Student: The target is a type II toxin-antitoxin system toxin of the PemK/MazF family, from a Campylobacteraceae bacterium, and the binder is an antibody Fv. What surface does the antibody cover?
Target sequence: MKRIEQGDIYLVNFGRKYNSEIGKIRPAVIVQHDMLNRTLPHVRYKGVLVVPLTTDDVITEYKITVSKRENLHKDSFIIANWICTIDYTHILFEKGRLTKLRAQEIEELKKRICALM
Starting antibody, heavy chain then light chain: VH: EVQLQESGPSLVKPSQTLSLTCSVTGDSITNHKWSWIRKFPGNKLEYMGYIRYSGSTFYHPSLKSRISITRDTSKNQYYLQLNSVTTEDTATYYCARSDLEYWGQGTSVTVSS VL: DIVLTQSPATLSVTPGDSVSLSCRASQSIRFYLHWYQQKSHESPRLLIKYADLLESGIPSRFSGSGSGTDFTLSINSVETEDFGMYFCQQDLDDDLTFGGGTKLEIK

Predicted complex (target, then binder):
């Protein structure tokens, strides 16, 4: 079972979208705490909390910019209010990890997510 | 459901400006990036450029001196202007959402004297 | 510009045949290769994203493979509705390009 860590960015297959907006296959950042990530091999339900990225320059206060780097080949934006749970098997590990958020970026994302509640 | 429809003249004279409109229904154009693509006689496709949520643009380098993509968010429309056209700009023009999943039906434009 | 070269230019087949269409990139595009179908008088239709990921609603007889510079679209047991043009497209960066197309036609 491939190990994942908070802040990792992978391609994720979200499947067919609801009538609005997060597309089918796009980069997503793993936002759940690494304690949860370490327990995945030992639980029956392998849900993973993620936030999708977009290359669309959405005007919102919940946006975090991630400049292209490593295997993330386009400048991208994390849209914090698009947080969702996906099945571990929907992470496209064969395409490789695209990049990983810096610690400061992770803390900013957590602030934006908490501000939604 | 997102739908796109191109409109504009089917005939343009050389050296004039080609102006096309894409009308979008089923979503706001401020929610996505929007593209123009053209297909030449002989089935060659060329990506022309896009306009972002913010209104900023990207243009294919070969067209950068002649192309302009703009929008009117109140009409939910975005536009292509191509200056100084020649007969080599004769093509079918498509508007599309930038993920290229949703395309308009295309509009045929002939550049001829 | 990244050049995508599709071959063959034309492929004549009988319904029921299995076929493979080639797309070759002038430099590595890793997995950033997508496949489209365009029938006469229609807009392009997305078939496959990221070299091998089949779009929802596309029949399972379509599949994609490859990475880097060499990519293949396969159609297992061609049906009459499959005839038309097929294009590959890369989006490694914002300056995306299309292949020249392969025409799939009835023999």
């Amino acid at each position: 079972m491939k190990r994942i860590e908070q802040g990792d960015i992978y391609l994720v297959n979200f499947g067919r979208k609801y009538n609005s907006e997060i597309g089918k296959i796009r980069p997503a950042v793993i936002v759940q705490h690494d304690m949860l990530n370490r327990t995945l091999p030992h639980v029956r339900y392998k849900g993973v909390l993620v936030v999708p990225l977009t290359t669309d320059d959405v005007i919102t206060e919940y946006k975090i910019t991630v400049s292209k780097r490593e295997n993330l080949h386009k400048d991208s934006f994390i849209i914090a209010n698009w947080i969702c749970t996906i099945d571990y098997t929907h992470i496209l590990f064969e395409k490789g990890r695209l990049t990983k958020l810096r610690a400061q970026e992770i803390e900013e994302l957590k602030k934006r997510i908490c501000a939604l509640m | 459901e997102v739908q796109l429809q191109e409109s504009g003249p089917s005939l343009v004279k050389p050296s004039q400006t080609l102006s096309l409109t894409c009308s979008v229904t089923g979503d706001s154009i401020t929610n996505h990036k929007w593209s123009w693509i053209r297909k030449f006689p002989g089935n060659k496709l060329e990506y022309m450029g896009y306009i972002r949520y913010s209104g900023s643009t990207f243009y294919h380098p070969s067209l950068k001196s002649r192309i302009s993509i703009t929008r009117d968010t109140s009409k939910n429309q975005y536009y292509l202007q191509l200056n100084s056209v020649t007969t080599e700009d004769t093509a079918t023009y498509y508007c599309a959402r930038s993920d290229l999943e949703y395309w308009g039906q295309g509009t045929s434009v002939t550049v001829s004297s | 510009d990244i050049v995508l070269t599709q071959s063959p230019a034309t492929l004549s087949v009988t319904p029921g045949d299995s076929v493979s269409l080639s797309c070759r990139a002038s430099q590595s595009i890793r997995f950033y290769l997508h496949w489209y179908q365009q029938k006469s008088h229609e807009s392009p239709r997305l078939l496959i994203k990221y070299a091998d990921l089949l779009e929802s609603g596309i029949p399972s007889r379509f599949s994609g493979s490859g990475s880097g510079t060499d990519f293949t679209l396969s159609i297992n047991s061609v049906e009459t509705e499959d005839f038309g043009m097929y294009f590959c497209q890369q989006d490694l960066d914002d300056d995306l390009t299309f292949g020249g197309g392969t025409k799939l036609e009835i023999k």

Tutor: It covers a patch built mostly from loops. One part is acidic, with target D56 and D57 beside T55, V58 and I59, and the heavy chain sits over it. The light chain covers the rest: apolar L11 and I25, the N71–K74 loop, and the lysines K24 and K95. Numbering is sequential along each chain. Structures and outcomes here are all computed, so real binding could turn out differently. Each mutant is compared with the incumbent, the best design so far.

Student: Take heavy-chain D99→E in CDR-H3 first. What does one extra carbon do?

Tutor: The modelled interaction stays about level, so the incumbent remains. D99 has no steady target contact. E99 gains a hydrogen bond to target T55 and a salt bridge with K74, but its negative charge also lies near D56, and heavy-chain K33 loses its hydrogen bonds to T55 and D56. The gains and losses may roughly cancel.

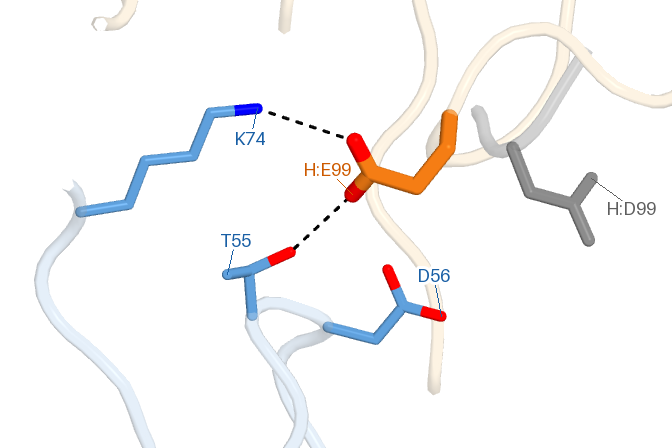
Heavy-chain D99→E, with the old side chain in gray, the new one in orange and target residues T55, D56 and K74 in blue. Dashes in these pictures mark polar contacts in a single prediction; some don't hold up in repeat predictions, and the text doesn't count them.

Student: Next is light-chain D91→L in CDR-L3, an acid exchanged for an apolar side chain.

Tutor: This mutant is predicted to bind far worse, and the incumbent stays. D91 forms a salt bridge with target K74. Leucine has no charge to offer that lysine, which probably matters. The model finds no trustworthy placement for the mutant, so its new contacts can't be read.

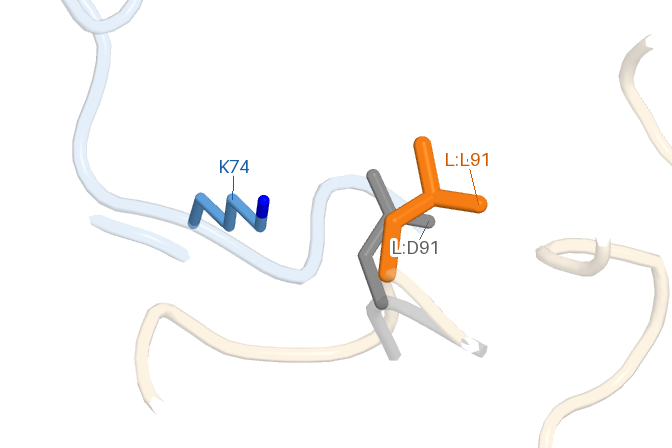
Light-chain D91→L beside target K74.

Student: What about heavy-chain K33→P in CDR-H1?

Tutor: It scores above the incumbent and replaces it. K33 hydrogen-bonds to target T55 and, through its backbone, to D56. P33 keeps only a packing contact with D56. Nearby, though, heavy-chain R52 gains a salt bridge with D57 and a hydrogen bond to the backbone of T55, while Y53 gains a backbone hydrogen bond to D56. Those new contacts may outweigh what the lysine gave.

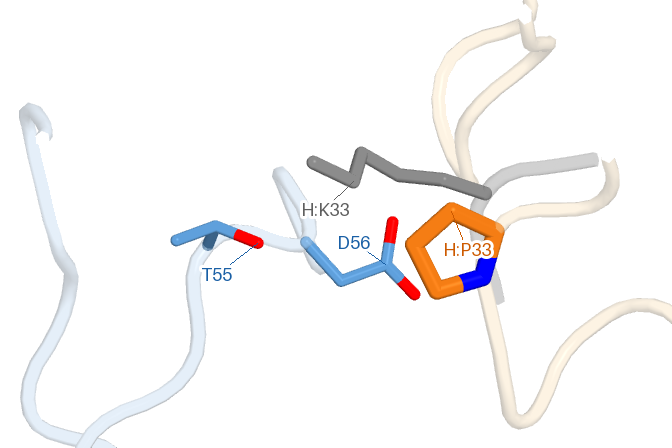
Heavy-chain K33→P near target T55 and D56.

Student: Two positions earlier in CDR-H1, heavy-chain N31→F puts in a large aromatic ring.

Tutor: The modelled interaction gets weaker, and P33 stays in an otherwise unchanged incumbent. Both N31 and F31 make only marginal contact with target D56. Heavy-chain H32 gains hydrogen bonds to E21 and D56, while light-chain D91 loses one to H73. Perhaps a big apolar ring suits this acidic neighborhood poorly, but the contacts don't settle it.

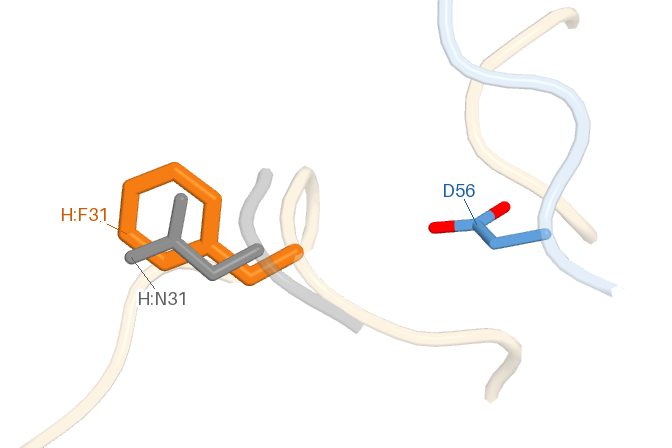
Heavy-chain N31→F close to target D56.

Student: Now light-chain F31→L in CDR-L1, which trades an aromatic side chain for a smaller apolar one.

Tutor: It is predicted to bind far worse, so F31 stays. That phenylalanine rests against target L11 and K95. Leucine is still apolar but lacks the broad ring, and it may cover the two less well. No reliable pose emerges for the mutant.

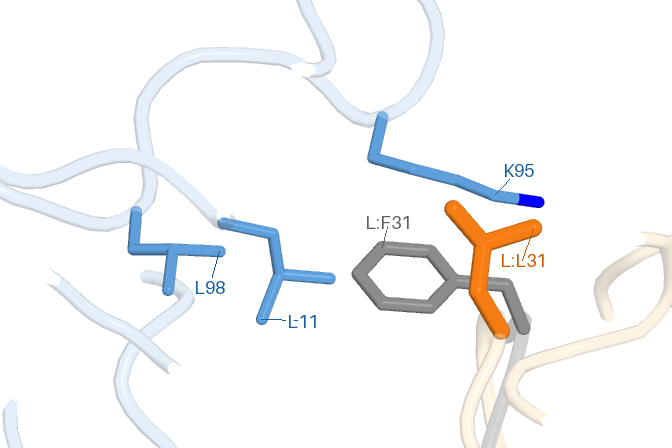
Light-chain F31→L, laid onto the incumbent's pose, with target L11, K95 and L98.

Student: Heavy-chain R52→Y in CDR-H2 swaps a positive charge for an aromatic ring.

Tutor: The mutant scores far below the incumbent and is dropped. R52 pairs with target D57 in a salt bridge and hydrogen-bonds to the backbone of T55. Tyrosine can't supply the positive charge, a likely reason for the drop. The model gives no dependable view of Y52's own contacts.

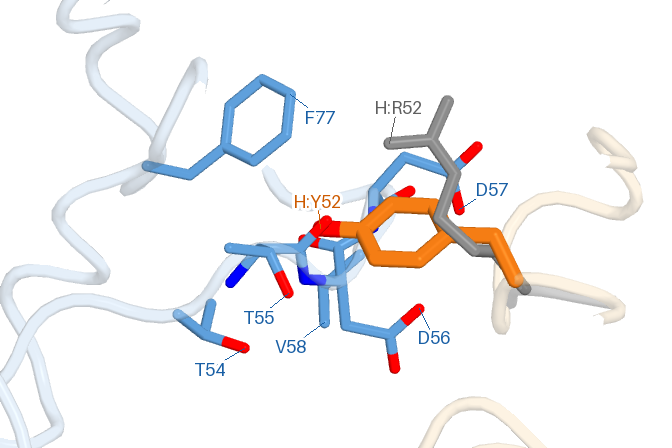
Heavy-chain R52→Y, laid onto the incumbent's pose, with target T54, T55, D56, D57, V58 and F77.

Student: And its neighbor, heavy-chain Y53→L?

Tutor: The modelled interaction becomes far weaker, and Y53 remains. Its side chain lies against target D57, V58 and I59, and its backbone hydrogen-bonds to D56 and D57. Leucine is smaller and has no ring, so it may fill that surface less fully. The mutant's pose is too uncertain to check.

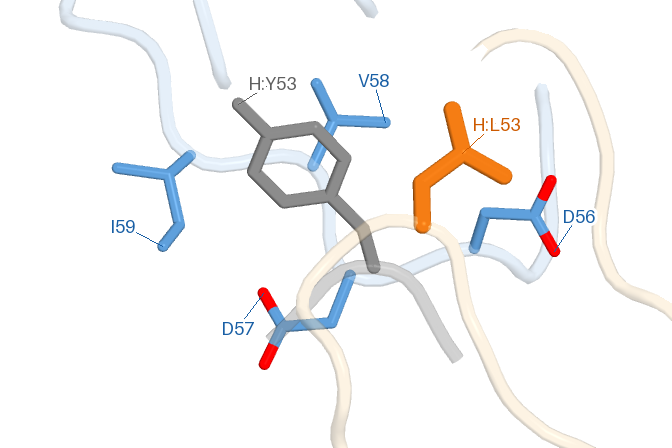
Heavy-chain Y53→L with target D56, D57, V58 and I59.

Student: Three replacements come together next: heavy-chain N31→D/R52→K and light-chain K49→Y, the last in the framework.

Tutor: Together they are predicted to bind far worse, and none is kept. R52 holds the D57 salt bridge, N31 sits at the edge of D56, and K49 has no steady target contact. D31 would add a negative charge near an acidic residue, which may hurt. Still, the trial can't assign blame among the three, and the mutant has no confident placement.

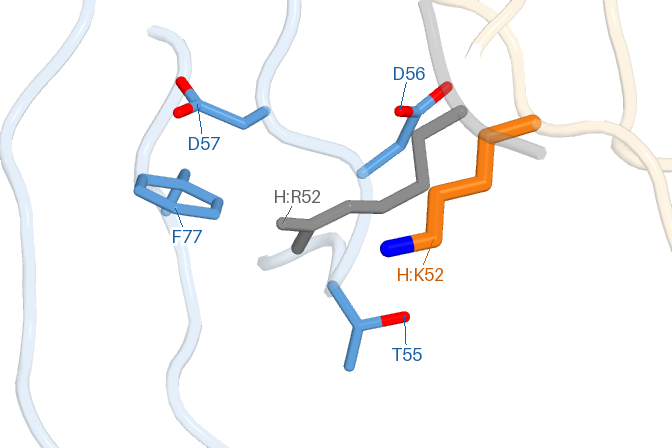
Heavy-chain R52→K, one of the three replacements, near target T55, D56, D57 and F77.

Student: Heavy-chain N31→S makes the same CDR-H1 position smaller but keeps it polar.

Tutor: This one scores above the incumbent, so S31 joins P33. Serine has marginal contact with target E21 and D56, where asparagine had it with D56 alone. Light-chain D91 loses its backbone hydrogen bond to H73, just as it does with F31, so that loss can't explain why the two mutants differ. A small polar side chain may simply suit the site.

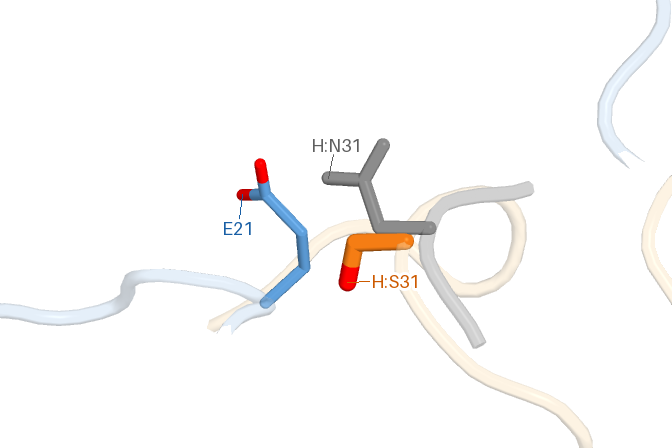
Heavy-chain N31→S near target E21.

Student: Another triple: heavy-chain R52→A/S54→R with light-chain F31→Y.

Tutor: The mutant is predicted to bind far worse, and the incumbent holds. R52 has its salt bridge with target D57, S54 hydrogen-bonds to D57, and light-chain F31 covers L11 and K95. Alanine removes the charge facing D57, a plausible part of the loss, but nothing separates the three effects. The pose is again unreliable.

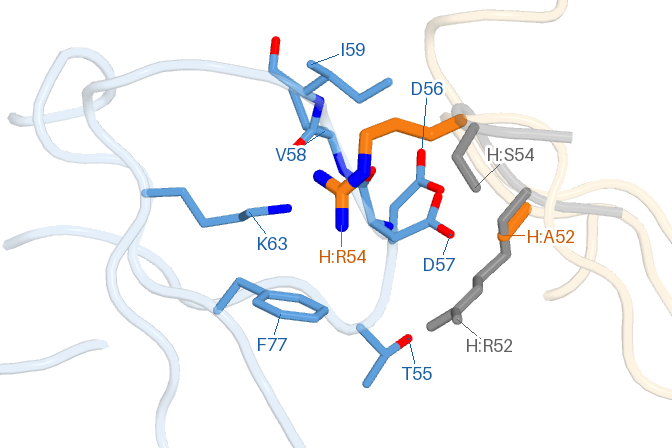
Heavy-chain R52→A/S54→R, laid onto the incumbent's pose, with target T55, D56, D57, V58, I59, K63 and F77.

Student: Does heavy-chain D99→E behave differently now that P33 and S31 are in place?

Tutor: It does: the modelled interaction gets weaker, and D99 stays. In this incumbent D99 has no steady target contact, and E99 only grazes K24 and I25. The contacts to T55 and K74 seen in the first mutant don't appear. That shows how a replacement depends on its surroundings, though the contacts don't explain the drop itself.

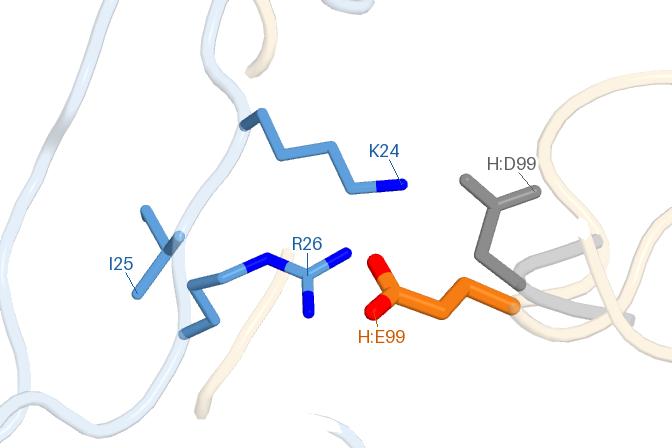
Heavy-chain D99→E in the newer incumbent, with target K24, I25 and R26.

Student: Then heavy-chain S31→T comes with light-chain L53→I/L92→Q.

Tutor: The trio scores below the incumbent and is set aside. I53 keeps L53's contacts with target I25 and K95. T31 stays marginal at D56, and Q92 has a weaker hold on H73 than L92. Light-chain Y32 and D91 each gain a hydrogen bond to H73, yet the result is still worse. The more polar Q92 might be responsible, but the trial doesn't isolate it.

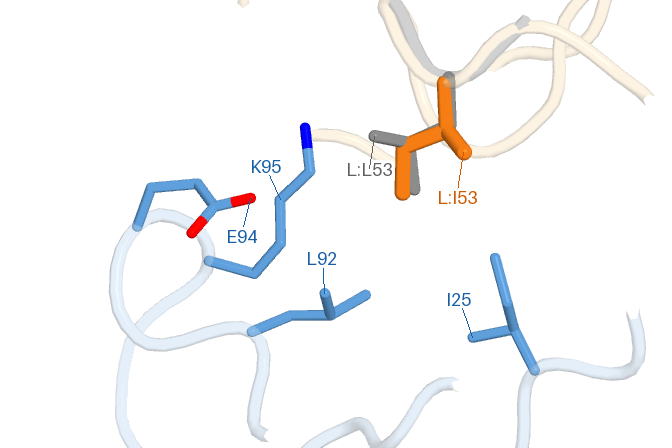
Light-chain L53→I, one of the three replacements, with target I25, L92, E94 and K95.

Student: What happens with heavy-chain P33→G and light-chain D52→V/E55→D, the last two in CDR-L2?

Tutor: The combination is predicted to bind far worse, so all three residues stay as they are. P33 rests against target D56, while light-chain D52 and E55 form salt bridges with K95 and K24. Valine can't pair with K95, which is a likely cost, whereas D55 keeps its charge on a shorter side chain. The shares can't be separated, and no firm pose results.

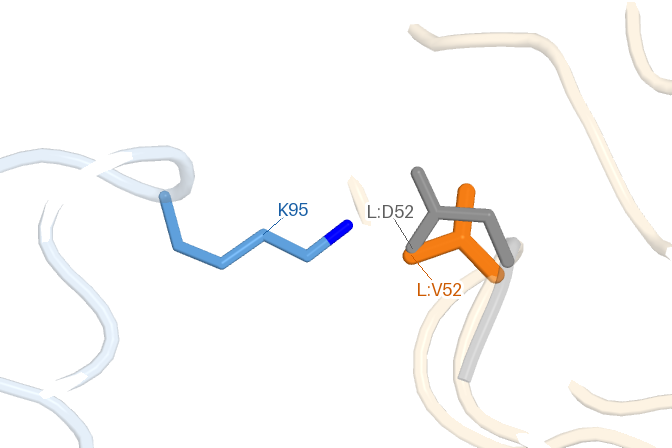
Light-chain D52→V, laid onto the incumbent's pose, beside target K95.

Student: Light-chain L92→H, alone this time, sets a histidine against the target's H73.

Tutor: The modelled interaction gets far weaker, and L92 remains. Leucine makes an apolar contact with H73. Histidine is more polar and may give that up, though the mutant's pose is too unsure to show it.

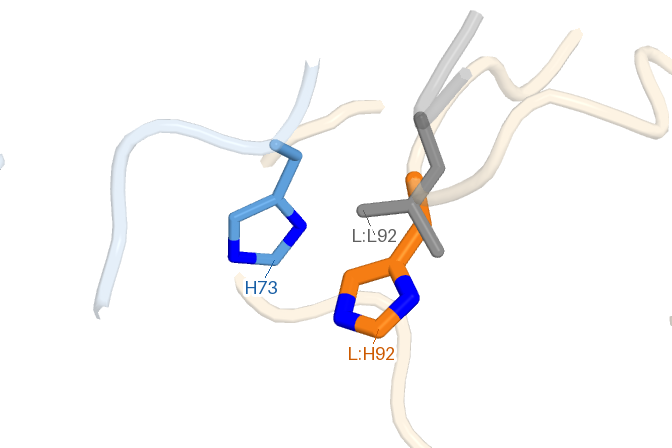
Light-chain L92→H facing target H73.

Student: Light-chain Y32→F in CDR-L1 removes just a hydroxyl group.

Tutor: Even so, the mutant scores far below the incumbent. Y32 lies against target H73 and hydrogen-bonds to the backbone of N71. Phenylalanine keeps the ring but can't make that hydrogen bond, the likeliest reason for the loss. Its own contacts can't be read with confidence.

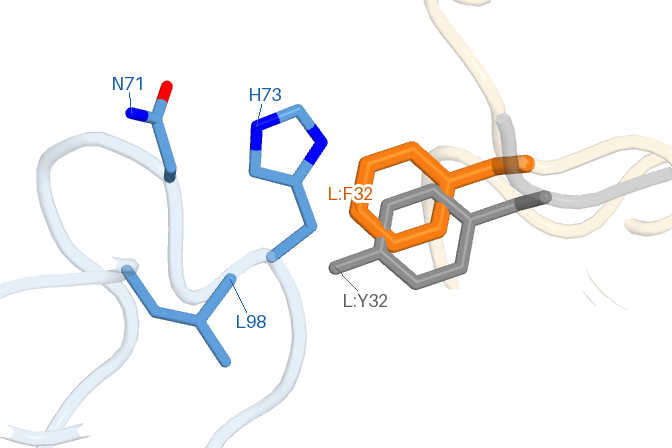
Light-chain Y32→F with target N71, H73 and L98.

Student: Heavy-chain G55→E in CDR-H2 brings in a long, charged side chain. Where does it go?

Tutor: The mutant is predicted to bind better and becomes the incumbent, although neither G55 nor E55 has a steady target contact. The changes appear elsewhere: light-chain R30 gains a hydrogen bond to the backbone of N71, and D91 gains one from its own backbone to K74. How E55 would bring these about isn't clear from the contacts.

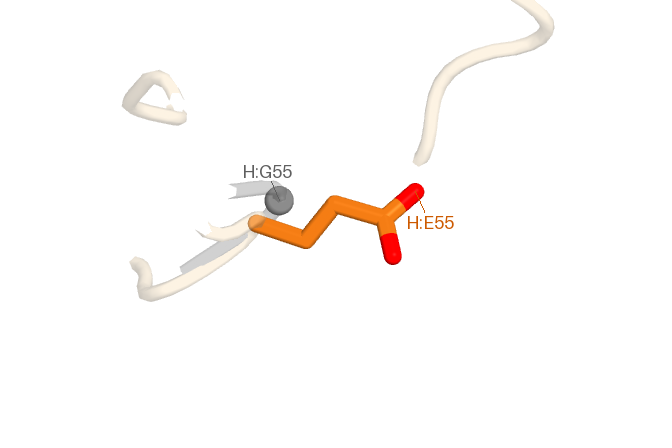
Heavy-chain G55→E, with no target residue close enough to be drawn.

Student: Now three light-chain replacements: L53→I in CDR-L2, with D93→E/D95→L in CDR-L3.

Tutor: The modelled interaction gets stronger, and all three are carried forward. I53 rests against target I25 as L53 does, E93 stays marginal at K74 as D93 is, and position 95 has no steady contact either way. The contacts don't explain the gain, and no single replacement can claim it.

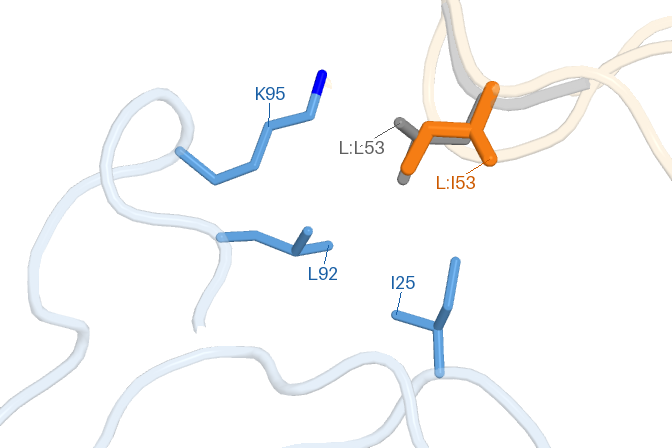
Light-chain L53→I, one of the three replacements, with target I25, L92 and K95.

Student: Finally, heavy-chain P33→L offers a larger apolar side chain in CDR-H1.

Tutor: It scores below the incumbent, so P33 stays. Leucine still lies against target D56, but heavy-chain R52 loses its hydrogen bond to the backbone of T55. That bond first appears with P33, so its loss may account for the drop.

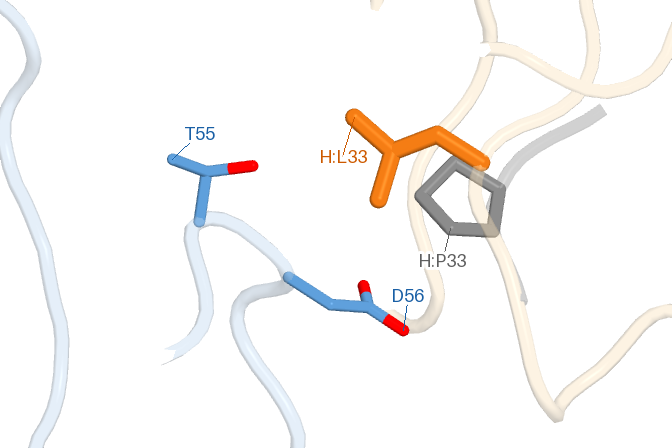
Heavy-chain P33→L near target T55 and D56.

Student: Which design is the overall best?

Tutor: It is the incumbent with heavy-chain N31→S/K33→P/G55→E and light-chain L53→I/D93→E/D95→L, predicted to bind far better than the start.
Final antibody, heavy chain then light chain: VH: EVQLQESGPSLVKPSQTLSLTCSVTGDSITSHPWSWIRKFPGNKLEYMGYIRYSESTFYHPSLKSRISITRDTSKNQYYLQLNSVTTEDTATYYCARSDLEYWGQGTSVTVSS VL: DIVLTQSPATLSVTPGDSVSLSCRASQSIRFYLHWYQQKSHESPRLLIKYADILESGIPSRFSGSGSGTDFTLSINSVETEDFGMYFCQQDLEDLLTFGGGTKLEIK
In its modelled complex, heavy-chain D27 and D99 also form salt bridges with target K17 and K24.

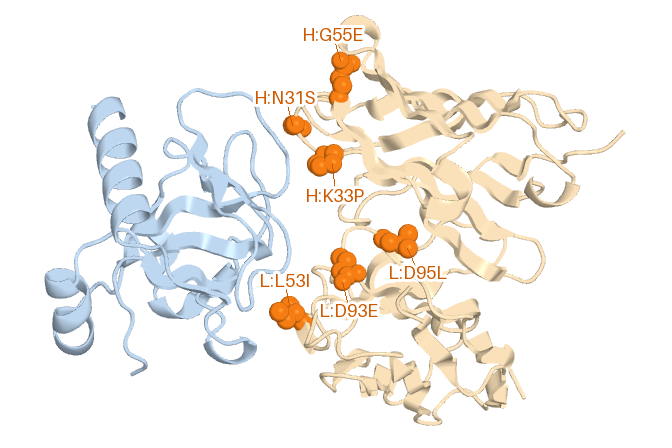
The whole final complex, with the target in pale blue, the antibody in pale orange and the replaced side chains as orange spheres.

Student: What does this target want from a binder?

Tutor: On the acidic side, the predictions favor a positive charge at heavy-chain 52 facing D57. Arginine serves; tyrosine alone fails, while lysine and alanine fail only in company. Position 53 favors tyrosine over leucine. Position 33 favors proline over lysine or leucine, and position 31 favors small, polar serine over asparagine or bulky phenylalanine.

On the light chain, keep the aromatic ring of F31 over L11 and K95, and an apolar L92 against H73. Y32 seems to need its hydroxyl, although the final model no longer shows its bond to N71. Acids suit the lysines: D52 for K95, and D91 near K74, although D91's final contact is through its backbone. Position 53 accepts leucine or isoleucine against I25.

Avoid removing charges that face an opposite charge, or adding negative ones near D56 and D57. Treat heavy-chain E55 and the light-chain trio as favorable but unexplained.